The target is a muconolactone Delta-isomerase family protein from Actinomycetes.

Target sequence: MEFLVSISLDLNRVPEGQREALLAAEREAALRLGAEGVIVRMWRVRGEARTVGVWRAESDGDLDAALGRLPLRPWLEVTATALEEHYADPGR

Starting nanobody, numbered sequentially along the chain: QVQLVESGGGLVQPGGSLRLSCAASGSIDIPYLMGWYRQAPGEQRESVASMSSRGSTKYADSVKGRFTISRDNAKNTVALQMNSLKPEDTAVYYCHAWIENEVGIREYWGQGTQVTVSS

This is the structural model for those sequences.
Amino acid sequence: MEFLVSISLDLNRVPEGQREALLAAEREAALRLGAEGVIVRMWRVRGEARTVGVWRAESDGDLDAALGRLPLRPWLEVTATALEEHYADPGR
Amino acid sequence: QVQLVESGGGLVQPGGSLRLSCAASGSIDIPYLMGWYRQAPGEQRESVASMSSRGSTKYADSVKGRFTISRDNAKNTVALQMNSLKPEDTAVYYCHAWIENEVGIREYWGQGTQVTVSS
Repeated sequence: MEFLVSISLDLNRVPEGQREALLAAEREAALRLGAEGVIVRMWRVRGEARTVGVWRAESDGDLDAALGRLPLRPWLEVTATALEEHYADPGR
Repeated sequence: QVQLVESGGGLVQPGGSLRLSCAASGSIDIPYLMGWYRQAPGEQRESVASMSSRGSTKYADSVKGRFTISRDNAKNTVALQMNSLKPEDTAVYYCHAWIENEVGIREYWGQGTQVTVSS
């Protein structure tokens, strides 16, 4: 099952003194999720600390668990929309 | 290299006004977020005001209605208009920015400018 996921980060809510380390750990975790096929595609929204992507999980609960692997999860605003196949999708 | 260059601090009487200014020199991208922190002696540094590149603002409760943040994205500058100043506003004020470079988003700080409000 695929989900359209929007993730926004309120940068100033991240505890001062931990910001550099948490951002580095976030990059590492995102790369690992991509290598596992959990993050299928991901884009940065221009000019914002916000990403939009396609995530693969077997359920809403499995998606929540995958998002929980992101070190910045406590400071992320996440919107997820479950997707299904469209008859006009050129990639089917 | 990115540098944040501040100006506008000084000494003012209670009820007075000051305008702080800061430019992000050397940046090729518009900062995601620019703003101001302050630190009084013996206290932890606190966020005062911030503004995103899209114009969204946040203020500390203690300054709402008295301070106004503004940005000029073409010049990568941020300003803080401080009105109705009080002795408790006395602090070193730091310009602060979140800017993306080739290795990711990074935090930058100015050297600080002193604001003193004396009775």

All structures and binding effects here are computed, not measured.

## Variant 1: Y32K and S50F

Pairing Y32K in CDR1 with S50F in CDR2 is computed to be strongly unfavorable. In the parent, Y32 rests against target L11, G47, E48 and A49 and hydrogen-bonds to target R44, while S50 only grazes target N12. The variant cannot be placed reliably. Lysine near an arginine or phenylalanine in a small residue's place could each be responsible.

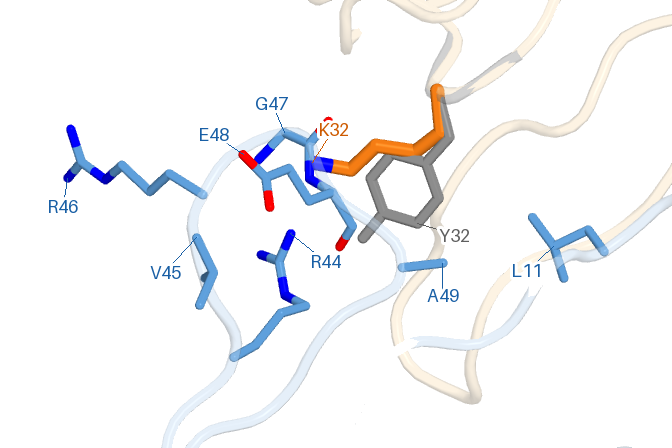
Y32K laid onto the parent's pose near target L11, R44 and G47–A49, with the old side chain gray, the new one orange and the target blue. Each close-up shows one of several predicted models, with close polar atoms joined by dashes; only those that persist from model to model count as bonds in the text.

## Variant 2: Y32L and L33Q

With Y32L and L33Q in CDR1, the variant outperforms the parent in silico by a wide margin. L32 gives up tyrosine's contacts with target L11 and R44 but still covers the G47–A49 loop. Q33 turns a nonpolar contact with target N12 into a hydrogen bond, plausibly a better match for an amide. Binder Y37 also settles against N12, and the binder's N101 backbone bonds to R44. Both mutations carry forward, with their separate contributions unknown.

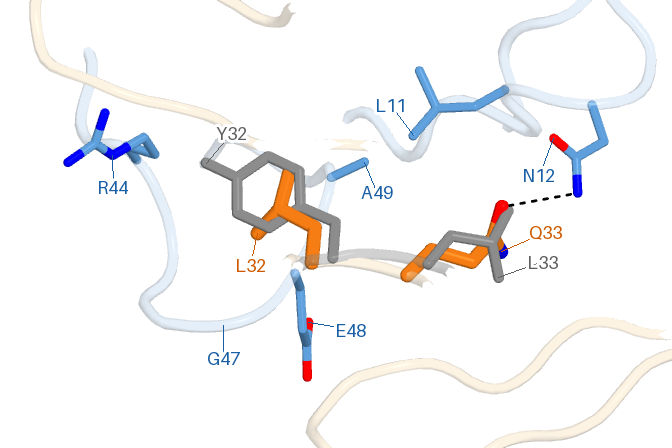
Y32L and L33Q with target L11, N12, R44 and G47–A49.

## Variant 3: R54A

R54A in CDR2 is computed to be favorable. A salt bridge to target E48 is lost, but alanine stays against the loop and makes a backbone-to-backbone hydrogen bond with target G47. Binder S52 now bonds to G47 and E48, and S56 to E48, while binder S53, K58 and N101 lose polar links. The small side chain probably lets CDR2 sit more snugly. This variant becomes the parent.

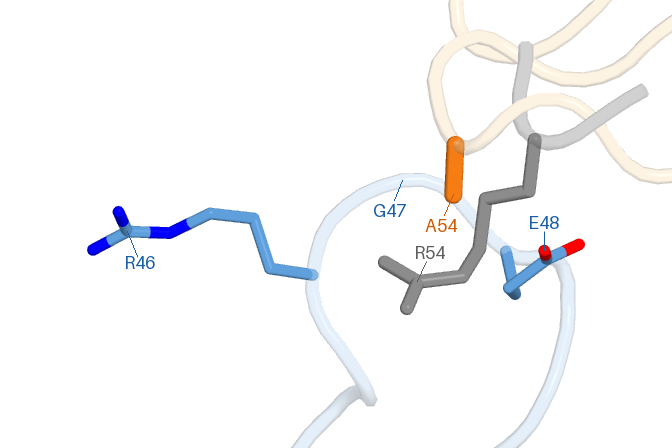
R54A beside target R46, G47 and E48.

## Variant 4: D29F

The CDR1 mutation D29F underperforms badly in silico. Neither side chain touches the target consistently, yet binder L32 loses its hold on target G47–A49. The effect may be indirect, through CDR1 shape or the loss of negative charge.

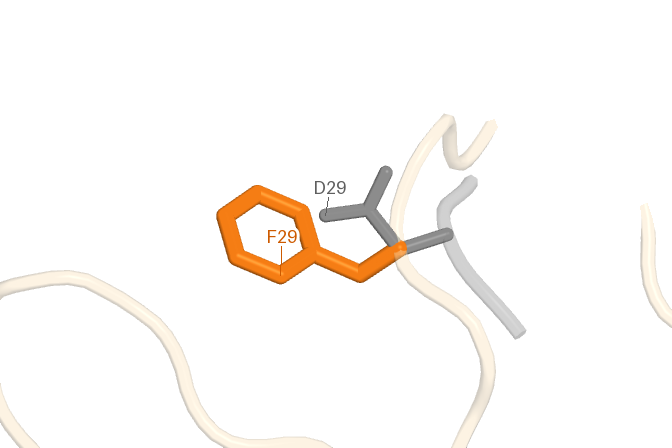
D29F, with no target residue close enough to draw.

## Variant 5: E107Q

E107Q in CDR3 is computed to be unfavorable. Glutamate forms a salt bridge with R19 on a target helix, whereas glutamine only brushes target E20 in a different pose. With side-chain size nearly unchanged, the missing charge is the likely cause. The parent keeps E107.

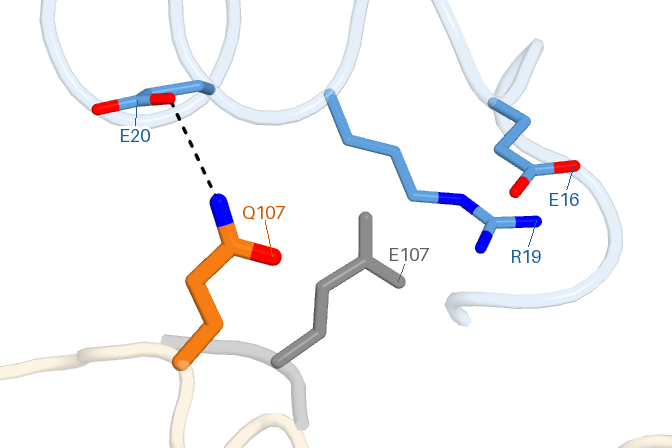
E107Q near target E16, R19 and E20.

## Variant 6: W98I

Making W98I in CDR3 leaves the variant far behind the parent in silico. Tryptophan lies across target L11, R19 and L23 and hydrogen-bonds to target N12. Isoleucine has neither the broad ring nor the hydrogen-bond donor, which may be why no dependable binding mode emerges.

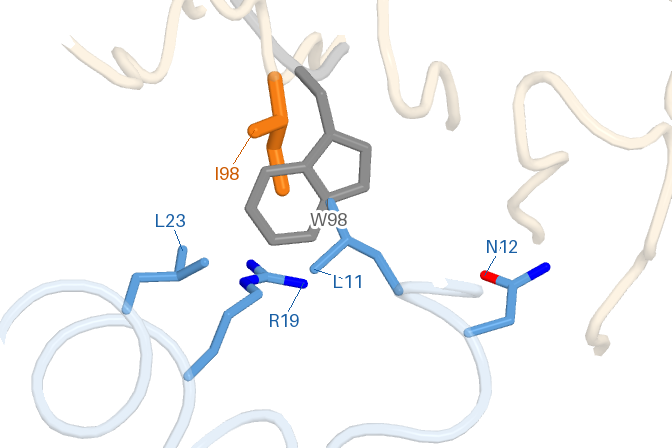
W98I with target L11, N12, R19 and L23.

## Variant 7: D29F and S53I

Together, D29F and the CDR2 mutation S53I are computed to be highly unfavorable. Like serine, I53 only skims the target loop. The pose shifts, and binder L32 again leaves target G47–A49. Since D29F alone is similarly costly, little can be concluded about isoleucine.

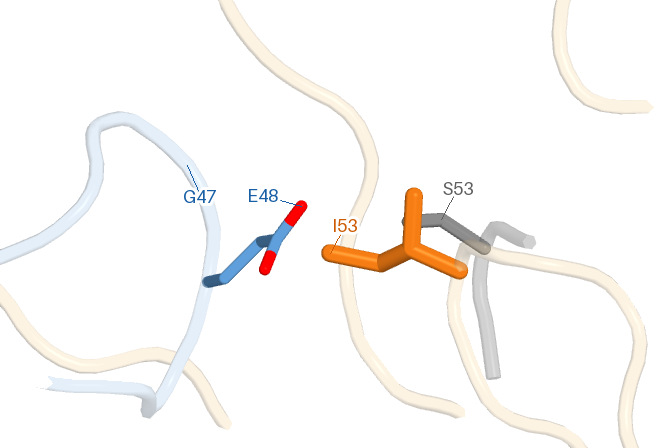
S53I near target G47 and E48, with the parent laid onto the variant's pose.

## Variant 8: E107V

E107V underperforms the parent severely in silico. Valine cannot pair with target R19 and makes only glancing contact with E20. The binder shifts, L32 slips off target G47 and E48, and Y37 loses its bond to target N12. New contacts, including a salt bridge from binder D29 to target R44, apparently do not compensate.

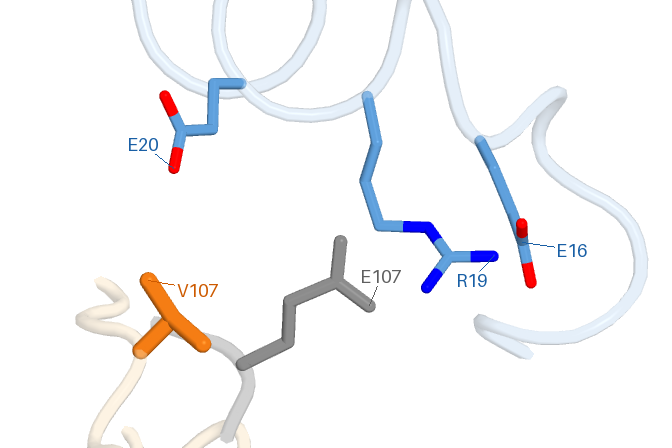
E107V near target E16, R19 and E20.

## Variant 9: A54H

In CDR2, A54H is computed to be unfavorable. Histidine hydrogen-bonds to target E48, but the backbone bond to target G47 disappears, as do both bonds from binder S52. Alanine has now outperformed both arginine and histidine, suggesting that a close fit matters more here than a side chain that reaches E48.

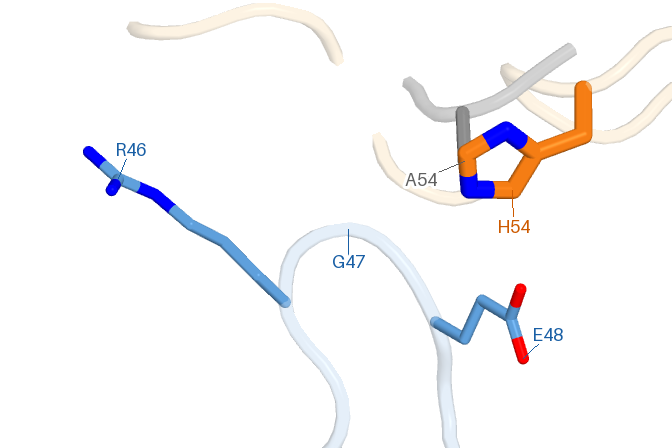
A54H beside target R46, G47 and E48.

## Variant 10: K58H

The CDR2 variant K58H underperforms in silico. Lysine lies against target D10, and histidine contacts target R13 instead. An arginine may be a poorer neighbor, but the contacts give no firm explanation.

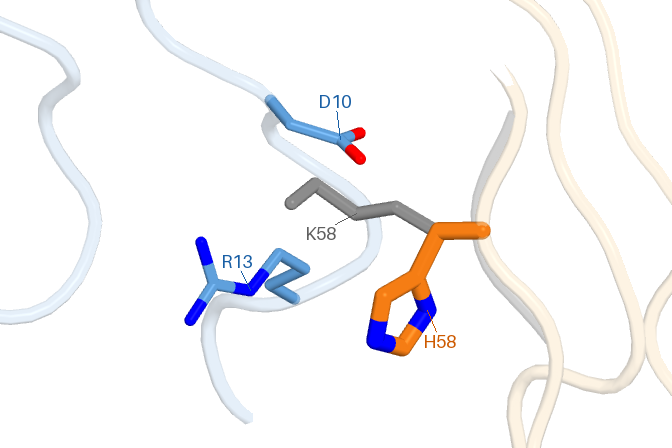
K58H with target D10 and R13, the parent laid onto the variant's pose.

## Variant 11: D29F and I30V

Combining D29F with I30V in CDR1 is computed to be very unfavorable. Neither position has lasting target contact before or after, and binder S52 loses its bond to target G47. L32 keeps its contacts this time, so their loss cannot fully explain why F29 variants fare poorly.

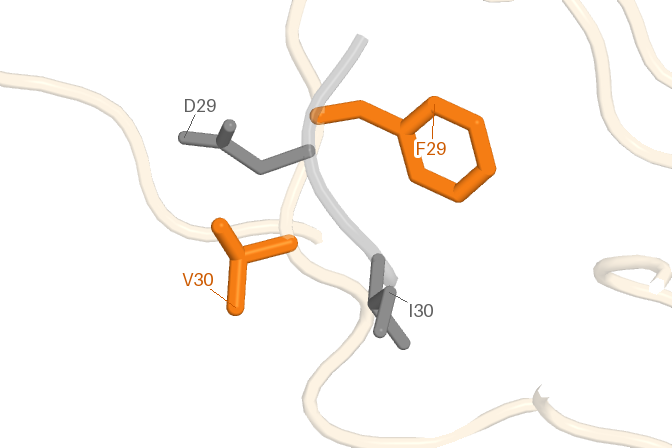
D29F and I30V, with no target residue close enough to draw.

## Variant 12: V103P

V103P in CDR3 carries a large penalty in silico. Valine's light contact with target R27 vanishes, the pose shifts, and binder S52 loses its bonds to target G47 and E48. So small a contact is unlikely to account for this, and proline may instead distort the CDR3 backbone.

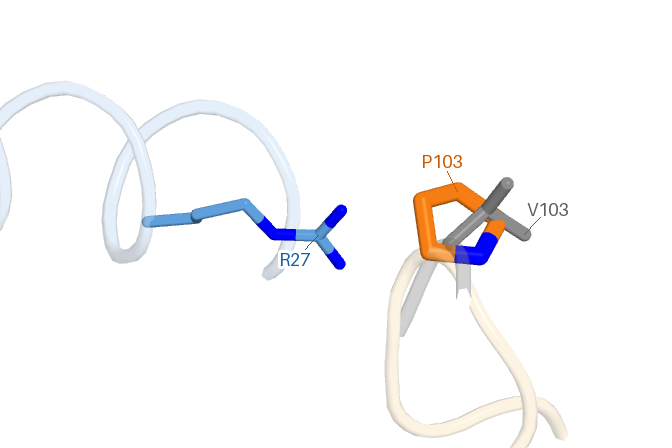
V103P near target R27.

## Variant 13: S52K and S56N

The CDR2 pair S52K and S56N is computed to be strongly unfavorable. Both serines hydrogen-bond to target E48, and S52 also to the G47 backbone. Neither replacement engages the target steadily, despite lysine's complementary charge. Binder A54 loses its bond to G47 and Y37 leaves target N12. Longer side chains may not fit this network.

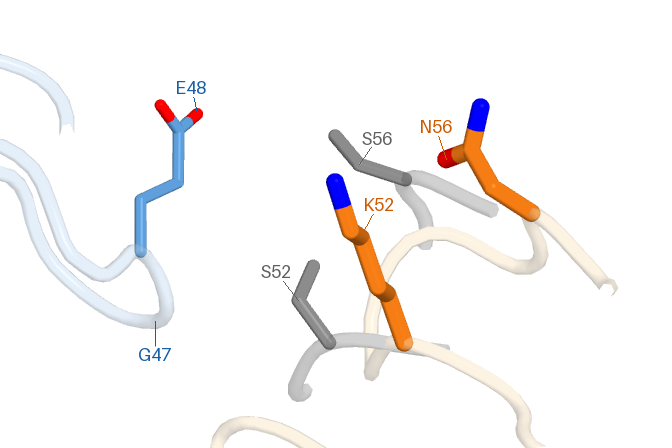
S52K and S56N near target G47 and E48.

## Variant 14: E100K and V103L

With E100K and V103L in CDR3, the variant greatly underperforms in silico. L103 grazes target R27 just as valine does. K100 still lies against target R44, but a salt bridge has become a meeting of like charges. That reversal is the likelier cause, although it is not tested alone.

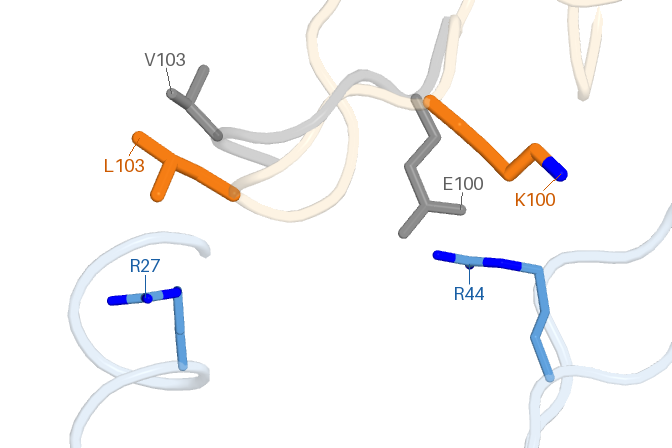
E100K and V103L with target R27 and R44.

## Variant 15: S53E and E107D

S53E with E107D is computed to be roughly neutral. Aspartate preserves the salt bridge to target R19, supporting the idea that charge matters more than length at binder position 107. E53 gains a backbone bond to target G47 as binder S52 loses its own. The two mutations could offset each other, and neither is kept.

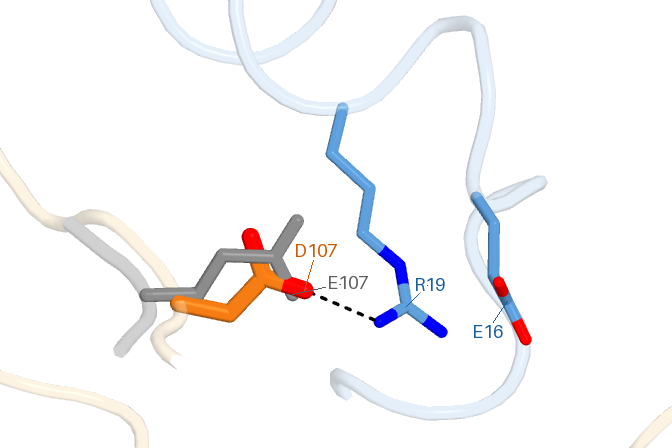
E107D near target E16 and R19.

## Variant 16: K58L

K58L performs about as well as the parent in silico. Leucine has only faint contact with target D10, so lysine's charge and closer contact seem dispensable. The histidine penalty thus probably reflects something specific to histidine. The parent retains K58.

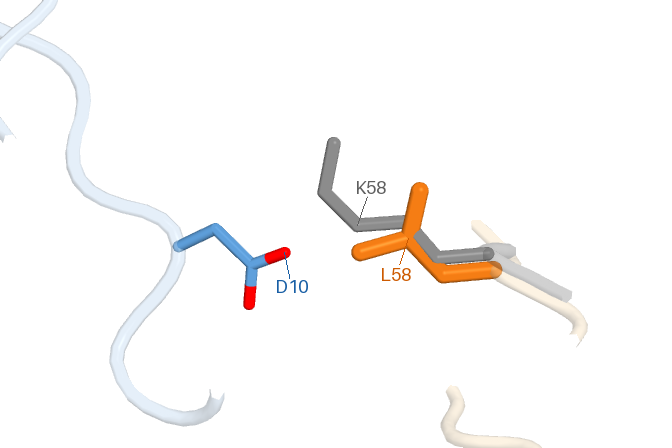
K58L near target D10.

## Variant 17: S52N

On its own, S52N is computed to be unfavorable. Asparagine sits loosely by target G47 and E48 without either of serine's hydrogen bonds, and binder A54 loses its contact with G47. Even a modestly larger polar group appears to unsettle CDR2 here.

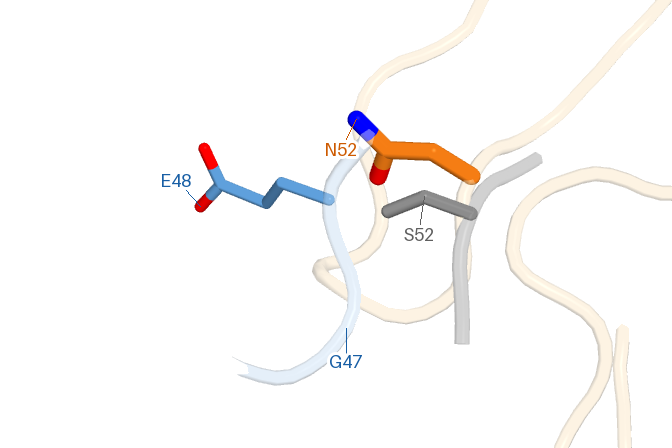
S52N near target G47 and E48.

## Variant 18: W98L and I105V

The CDR3 mutations W98L and I105V together underperform heavily in silico. L98 retains only target L11, giving up N12, R19 and L23, and binder Y37 also loses its bond to R19. Position 105 is marginal with either residue. Given the W98I result, removing tryptophan is the probable main cost.

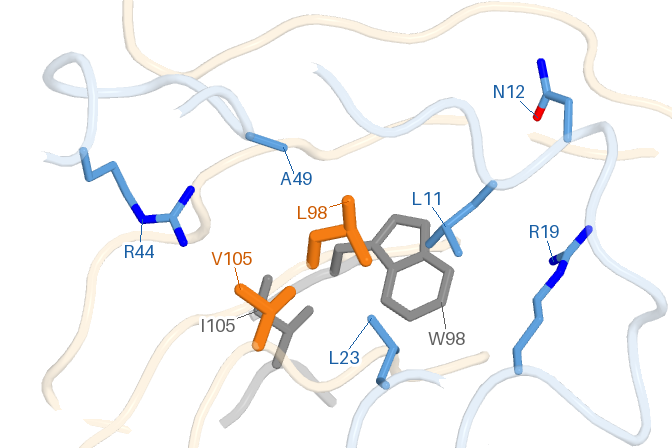
W98L and I105V among target L11, N12, R19, L23, R44 and A49.

## Variant 19: S50T and S53Y

S50T with S53Y in CDR2 is computed to be highly unfavorable. T50 stays at the fringe of target N12, and Y53 presses against target G47. Binder S52 loses both hydrogen bonds, and Y37 sits less closely against N12. The tyrosine ring may crowd the loop, but the two effects cannot be separated.

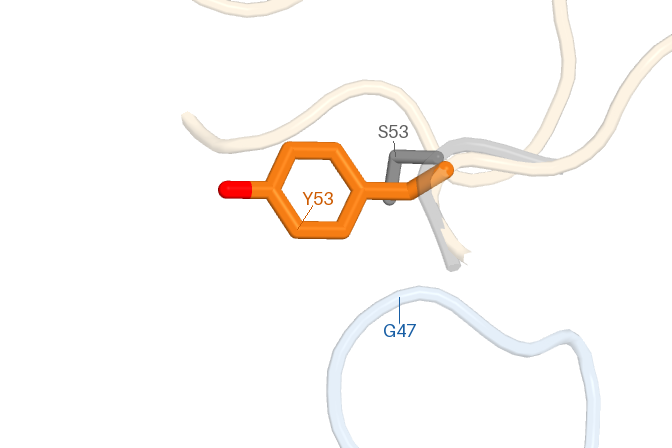
S53Y beside target G47.

## What the target wants

The best design is variant 3, carrying Y32L, L33Q and R54A. It far outperforms the starting nanobody in silico, with moderate confidence in the modelled interface.

Final sequence: QVQLVESGGGLVQPGGSLRLSCAASGSIDIPLQMGWYRQAPGEQRESVASMSSAGSTKYADSVKGRFTISRDNAKNTVALQMNSLKPEDTAVYYCHAWIENEVGIREYWGQGTQVTVSS

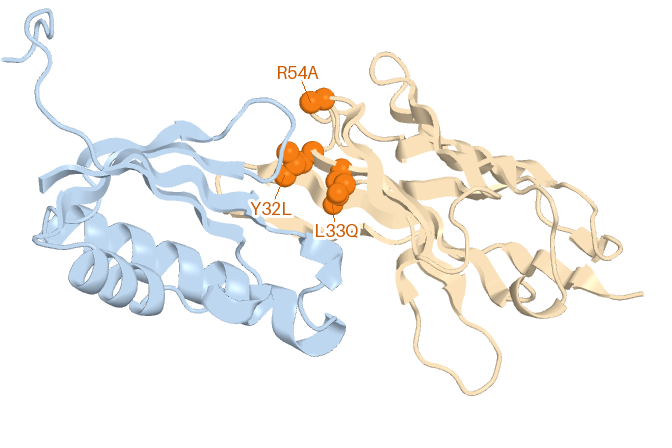
The final complex, with the target pale blue, the binder pale orange and side chains that differ from the start as orange spheres.

At the target's helical patch, the predictions favor tryptophan at binder position 98, covering L11, R19 and L23 and bonding to N12. They also favor an acidic residue at 107 facing target R19, and probably at 100 facing target R44. Binder framework residues complete this surface, though none is varied: Y37 bonds to target N12 and R19, while R45 and W109 meet target E16.

At the target's G47–A49 loop, the predictions favor a compact fit, with binder L32 (introduced alongside Q33) against the loop, alanine at 54, and serine at 52 and possibly 56 supplying hydrogen bonds. Binder position 58 accepts lysine or leucine, but histidine less well.

The predictions argue against larger side chains at binder positions 52 and 54, aliphatic replacements for W98, and removing or reversing the CDR3 charges that face target arginines. They also disfavor F29 and P103, so a position with little target contact is not necessarily free to change.